# Variants of a minibinder against a DUF2007 domain-containing protein

The target is a DUF2007 domain-containing protein from Flavobacteriaceae.

Target sequence: MSEIREETVRIYTGPILMAEALVGRLEEIGIVPIVRDDQQNAIMFGSGSNYSDQIRVFVREDELVRAQPIADAFIAEIEE

Starting binder sequence: PSLPEIEADIKELREGFREVFEMIIEMIKFILKHGGETGEGKRVTGLLTRFLAAHRELRERVRELEAMQ

Predicted starting complex, target first:
């Protein structure tokens, strides 16, 4: 109980547009994902382009059962 | 401004954000279906990306304001 070691699971990796949209879908059901942007590693020395195709979206492991169907349906919806 | 007025403003902002968000989803689906890799499709994709990022920041700020109540 003294430490909560949250296990997070990556549920999506891809362009920031899709990641942000997925985050919005998940927030509709009360899940607030963790979004990590690889941009921080790429921008240290002056790259002007900030559109990363490697945005990672994580949810807590106990959120995965609810989040996975939402993410799968969303990805299928937008990749059709 | 009174607390009820602030809560009403926040609710109105949330409803507006939700409506804009749903429109953006439909635009994403349209662009991917009809040419997301065209020059115009990529330009629109970039604009939508910036808008979604701003939308997320504003949602986070609204959540912070609600937690302070």
């Amino acid at each position: 109980m003294s430490e909560i070691r949250e296990e997070t699971v990556r549920i999506y990796t891809g362009p920031i547009l899709m990641a942000e949209a997925l985050v919005g879908r998940l927030e509709e059901i009360g899940i607030v994902p963790i979004v990590r942007d690889d941009q921080q590693n790429a921008i240290m020395f002056g790259s002007g382009s900030n559109y990363s195709d490697q945005i990672r979206v994580f949810v807590r492991e106990d959120e995965l059962v609810r989040a996975q169907p939402i993410a799968d349906a969303f990805i299928a919806e937008i990749e059709e | 401004p009174s607390l009820p007025e602030i809560e009403a403003d926040i609710k109105e902002l949330r409803e507006g954000f939700r409506e804009v968000f749903e429109m953006i989803i439909e635009m994403i689906k349209f662009i991917l279906k009809h040419g997301g890799e065209t020059g115009e499709g990529k330009r629109v994709t970039g604009l939508l990306t910036r808008f979604l990022a701003a939308h997320r920041e504003l949602r986070e700020r609204v959540r912070e304001l609600e937690a302070m109540q």

Every structure and every effect on binding described here comes from computation rather than experiment.

1. R59K is predicted to make the binder bind the target worse. In the starting design, which serves as the first parent, R59 on binder helix 2 lies against target E27 and forms a salt bridge with it. Lysine keeps the positive charge but has a shorter reach and fewer hydrogen-bond donors, which may weaken that pairing. The variant cannot be placed reliably on the target, so its contacts are unknown. The parent is retained.

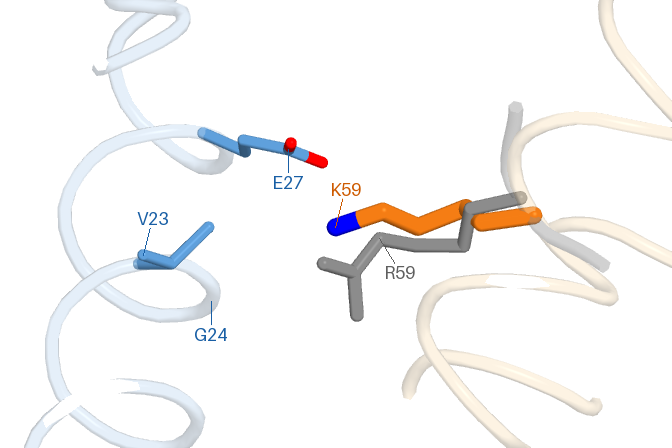
R59K near target V23, G24 and E27, with the old side chain in gray, the new one in orange and target residues in blue. Dashes in these pictures mark polar contacts in a single prediction; the description keeps to bonds found in a majority of the models.

2. With I28V+R56K, predicted binding deteriorates relative to the parent. Binder I28, on helix 1, rests against target L17 and M18, while R56, on helix 2, pairs with target E20 and touches V23. Both mutations shorten an interface side chain, and the variant has no dependable binding geometry. Either could be responsible, and neither is kept.

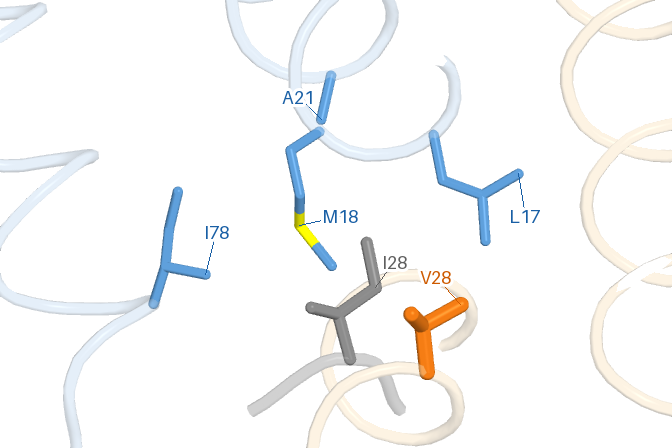
I28V beside target L17, M18, A21 and I78.

3. For the binder carrying T49W+R50M, modelled association is disfavored relative to the parent. On binder helix 2, T49 fits against target I16, L17 and Y51, whereas R50 only grazes Y51. Tryptophan may be too large for the space that threonine occupies, but the variant's placement is uncertain and the loss of charge at position 50 could also matter. The pair is dropped.

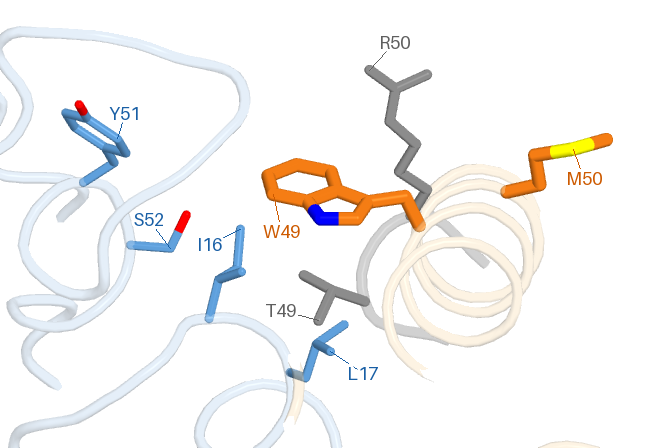
T49W+R50M with target I16, L17, Y51 and S52.

4. E22F is expected to weaken binding. Binder E22, on helix 1, forms a salt bridge with target R25 but also sits near the like-charged E28. Phenylalanine removes the attraction and the repulsion together, and no well-defined complex results. An aromatic ring appears to be a poor substitute between these charged target residues, and E22 stays.

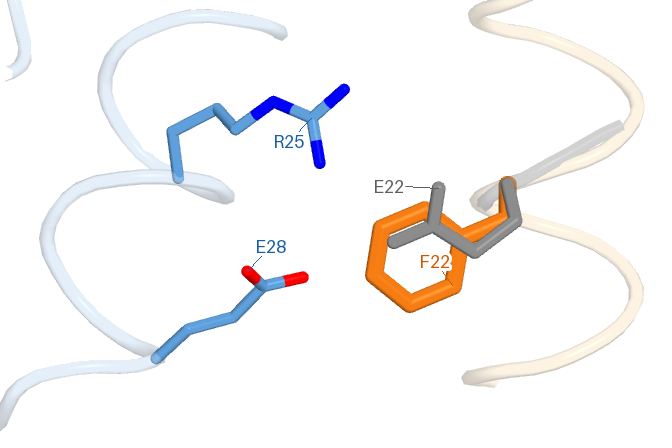
E22F near target R25 and E28.

5. With K29N, computed binding falls below that of the parent. Binder K29 extends from helix 1 along target E77 and I78 and forms an ion pair with E77. Asparagine is short and neutral, so it probably supplies neither the packing nor the charge, although no trustworthy model of the complex is available to show this. The starting design remains the parent.

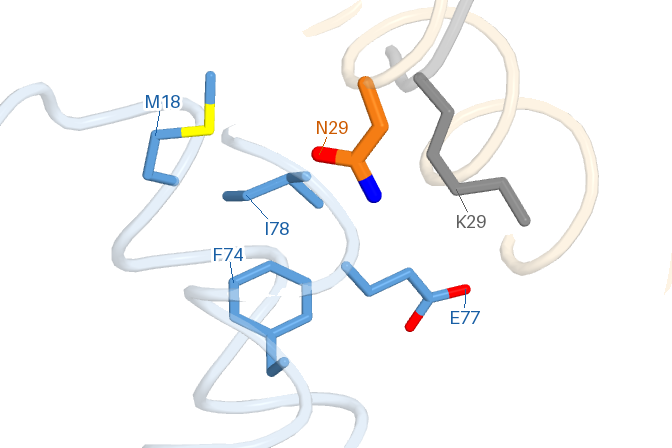
K29N with target M18, F74, E77 and I78.

6. For the binder carrying R18D, predicted association is favored over the parent. Neither residue makes a steady target contact from this position on helix 1. Elsewhere, binder E22 loses its salt bridge to target R25, and binder I28 loses contact with target M18. The charge reversal may act at longer range, but the contacts do not explain the gain. This variant becomes the parent.

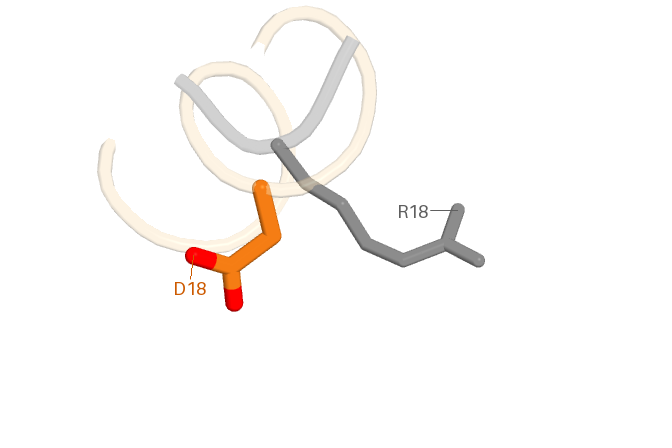
R18D, with no target residue near enough to be drawn.

7. T49N+R56K is predicted to make binding far worse. In the current parent, binder T49 touches target I16, and binder R56 still pairs with target E20 and lies against V23. Asparagine lacks the methyl group of threonine, and lysine lacks the broad guanidinium group of arginine, so both sites could suffer. The variant has no reliable bound arrangement, and this comparison cannot separate the two effects. Both mutations are discarded.

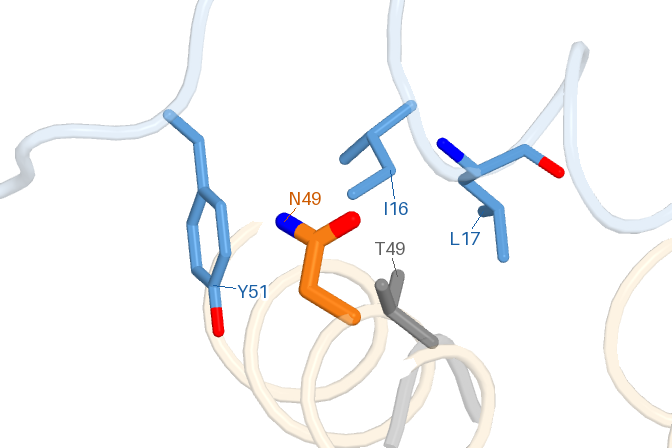
T49N beside target I16, L17 and Y51.

8. With I28Y, modelled binding deteriorates sharply. Binder I28 makes a nonpolar contact with target L17 in the parent, whereas the tyrosine variant cannot be positioned with confidence. A large ring ending in a hydroxyl group plausibly fits this hydrophobic patch less well than a compact aliphatic side chain does. I28 is retained.

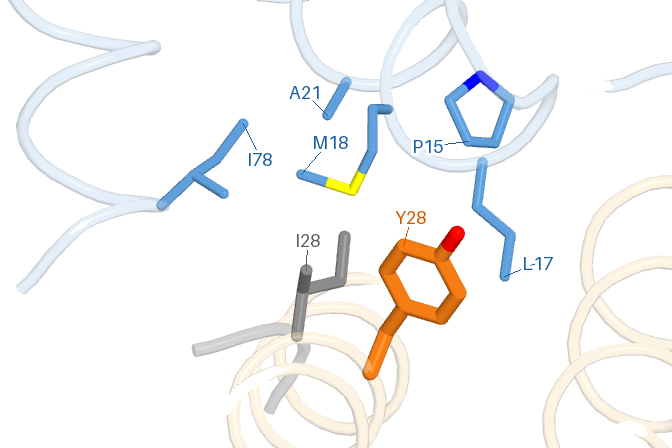
I28Y with target P15, L17, M18, A21 and I78.

9. For the binder carrying T49I, computed association is less favorable than for the parent. Isoleucine keeps the contact with target I16 and adds one with Y51. Binder T45 also reaches target Y51, and binder L48 meets target L17. Further along helix 2, however, L52 parts from target A21 and R63 from target V32. The extra local packing may come at the expense of how the rest of the helix sits. The mutation is not kept.

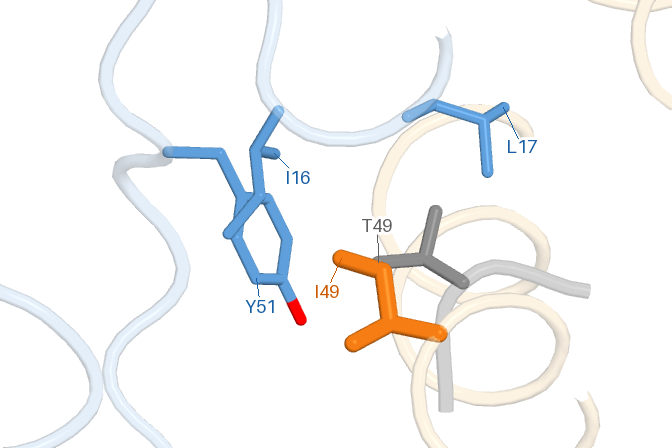
T49I beside target I16, L17 and Y51.

10. R59L is expected to make the binder bind less well. Binder R59 both lies against target E27 and pairs with its charge, whereas leucine only brushes E27 and E28. Binder L48 gains contact with target L17 and binder R56 with target E27, but binder R63 leaves target V32. The likely cost is a salt bridge lost without replacement on an acidic part of the target. The parent is unchanged.

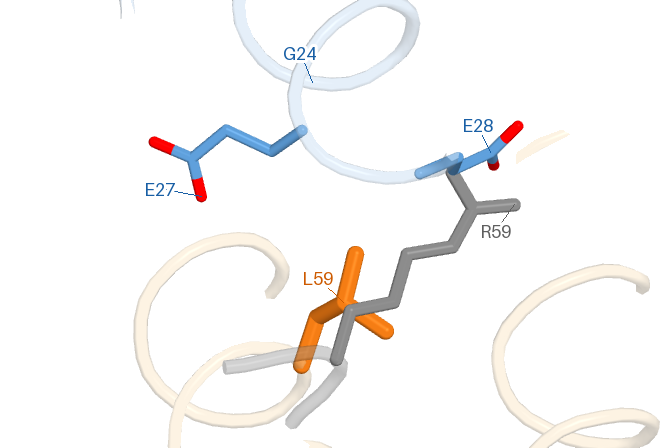
R59L near target G24, E27 and E28.

11. With I28L+R56K, predicted binding drops far below that of the parent. Leucine preserves the size and hydrophobicity of binder I28, which touches target L17, but moves its branch point. Lysine preserves the charge that binder R56 offers target E20, but changes its geometry. Conservative as both mutations are, the variant yields no credible complex. The pair alone does not show which matters more, and neither is carried forward.

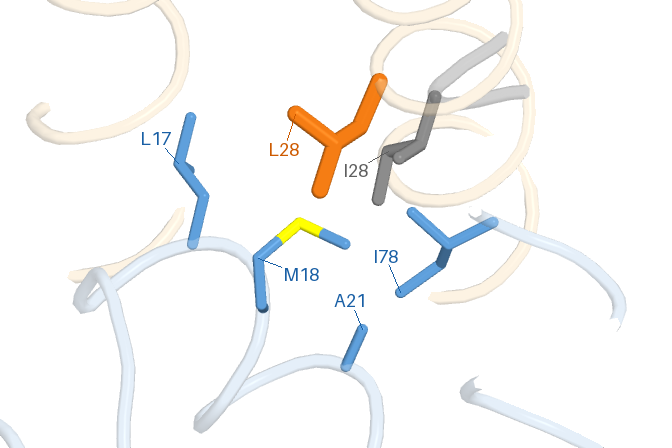
I28L with target L17, M18, A21 and I78.

12. For the binder carrying R56K alone, modelled association is strongly disfavored. Binder R56 bridges to target E20 and rests on V23, while the lysine variant finds no convincing position on the target. Positive charge is evidently insufficient here, and the reach and flat, multiply hydrogen-bonding end of arginine probably matter. R56K could therefore account for the losses in variants 2, 7 and 11, which leaves the individual effects of I28V, T49N and I28L unresolved. R56 stays.

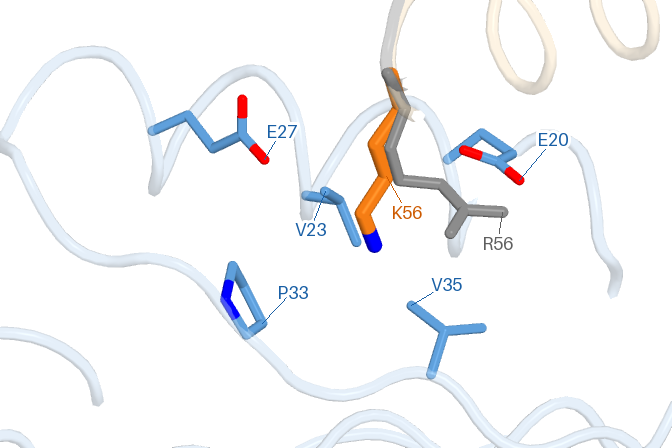
R56K with target E20, V23, E27, P33 and V35.

13. K11A is predicted to make the binder bind far better. Position 11, on helix 1, has no persistent target contact as either lysine or alanine, but the binder shifts on the target. Binder F17 now lies against target E28, binder D18 forms a salt bridge with target R25, and binder F21 exchanges target G24 for F74. Binder E22 moves away from the like-charged target E28, and binder I28 leaves target L17. Aromatic packing and better charge pairing plausibly favor the new arrangement, though the contacts do not reveal why alanine brings it about. K11A joins R18D in the parent.

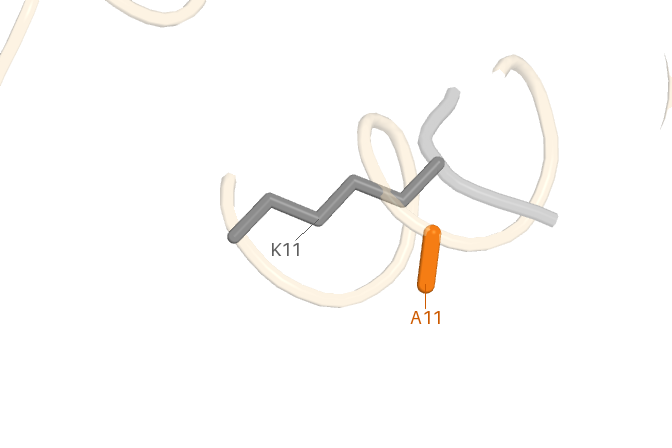
K11A, with no target residue near enough to be drawn.

14. With R14K+L48I, computed binding deteriorates greatly. In the parent, R14 on binder helix 1 donates a hydrogen bond to the backbone of target E28, and L48 on helix 2 sits against target L17. Lysine may fall short of that backbone, and the β-branched isoleucine may pack differently from leucine. The variant's binding mode is too uncertain to check either idea, and neither mutation is tested alone. Both are dropped.

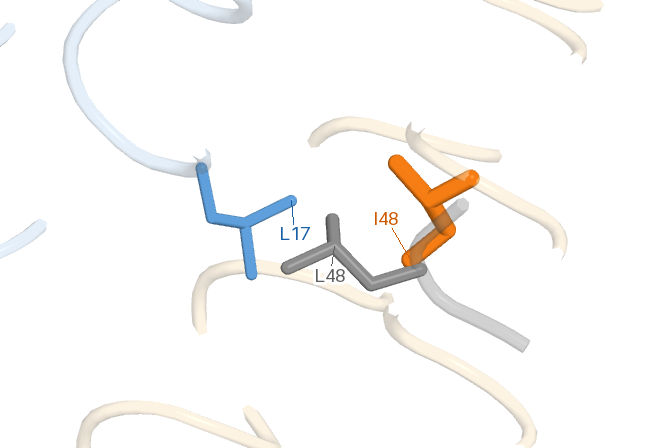
L48I beside target L17.

15. For the binder carrying F17R+R59N, predicted association is favored over the parent. On binder helix 1, R17 keeps the contact that phenylalanine makes with target E28 and adds a salt bridge to it. On helix 2, R59 touches target G24, E27 and E28 and pairs with E27, whereas N59 touches only E28. Since replacing R59 alone is unfavorable in variants 1 and 10, the new salt bridge may compensate for the lost one. Those variants precede the shift in the binder's position, however, and neither mutation here can be credited separately. Both enter the parent.

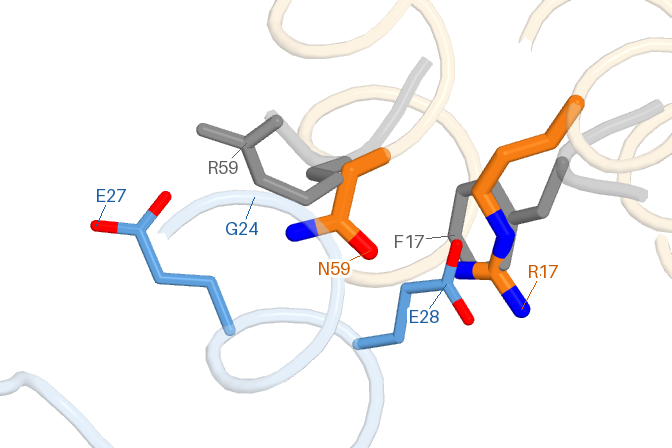
F17R+R59N with target G24, E27 and E28.

16. L32A is expected to leave binding about the same. Binder L32, on helix 1, contacts target M18 and I78, while alanine has no lasting contact with the target. This packing appears dispensable, perhaps because binder I28 covers the same two target residues. The parent keeps L32.

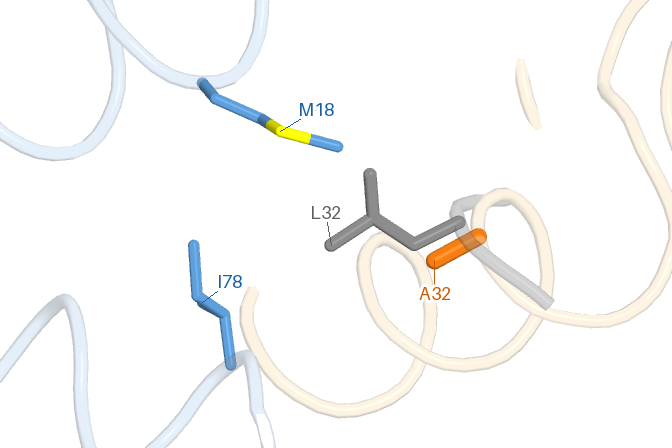
L32A near target M18 and I78.

The best design in the series is variant 15, which carries K11A+F17R+R18D+R59N and is predicted to bind far better than the starting design, with a confidently modelled interface.

Final binder sequence: PSLPEIEADIAELREGRDEVFEMIIEMIKFILKHGGETGEGKRVTGLLTRFLAAHRELNERVRELEAMQ

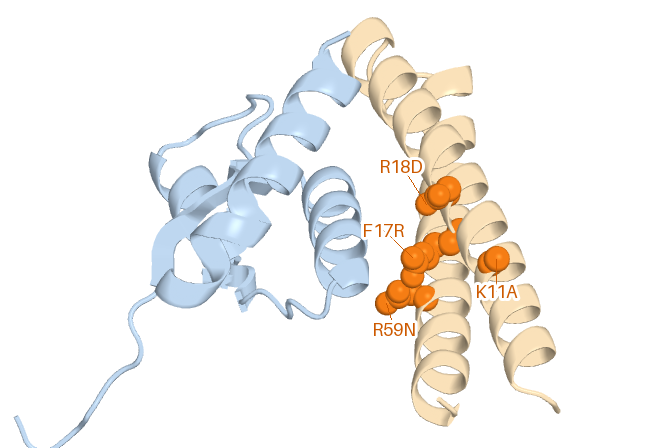
The whole final complex, with the target in pale blue, the binder in pale orange and the side chains that differ from the start as orange spheres.

The predictions favor a binder whose two helices present nonpolar side chains to the target's hydrophobic surface. On binder helix 1, the aromatic F21 meets target A21, R25 and F74, I25 meets F74 and E77, and I28 meets M18, F74 and I78. On binder helix 2, L48 and L52 cover target L17, with L52 also reaching E20 and A21. Binder position 28 strongly prefers isoleucine to tyrosine, at least before the shift, whereas position 32 tolerates alanine.

Around this core, the predictions favor long, basic side chains facing the target's glutamates. In the final model, binder R17 pairs with target E28, binder K29 with target E80, and binder R56 with target E27, the last two having changed partners since the start. The target's basic R25 is matched by the acidic binder D18. Binder H55 forms a hydrogen bond to target E28, binder N59 lies against that same residue, and binder R63 bonds to the backbone of target E27 and E28. Away from the interface, alanine is strongly preferred to lysine at binder position 11.

In the parents tested, the predictions argue against lysine at binder position 56, phenylalanine at 22, tyrosine at 28, asparagine at 29, isoleucine at 49, lysine or leucine at 59, and the pairs T49W+R50M and R14K+L48I. They favor matching side-chain shape as well as charge over simply adding hydrophobic bulk.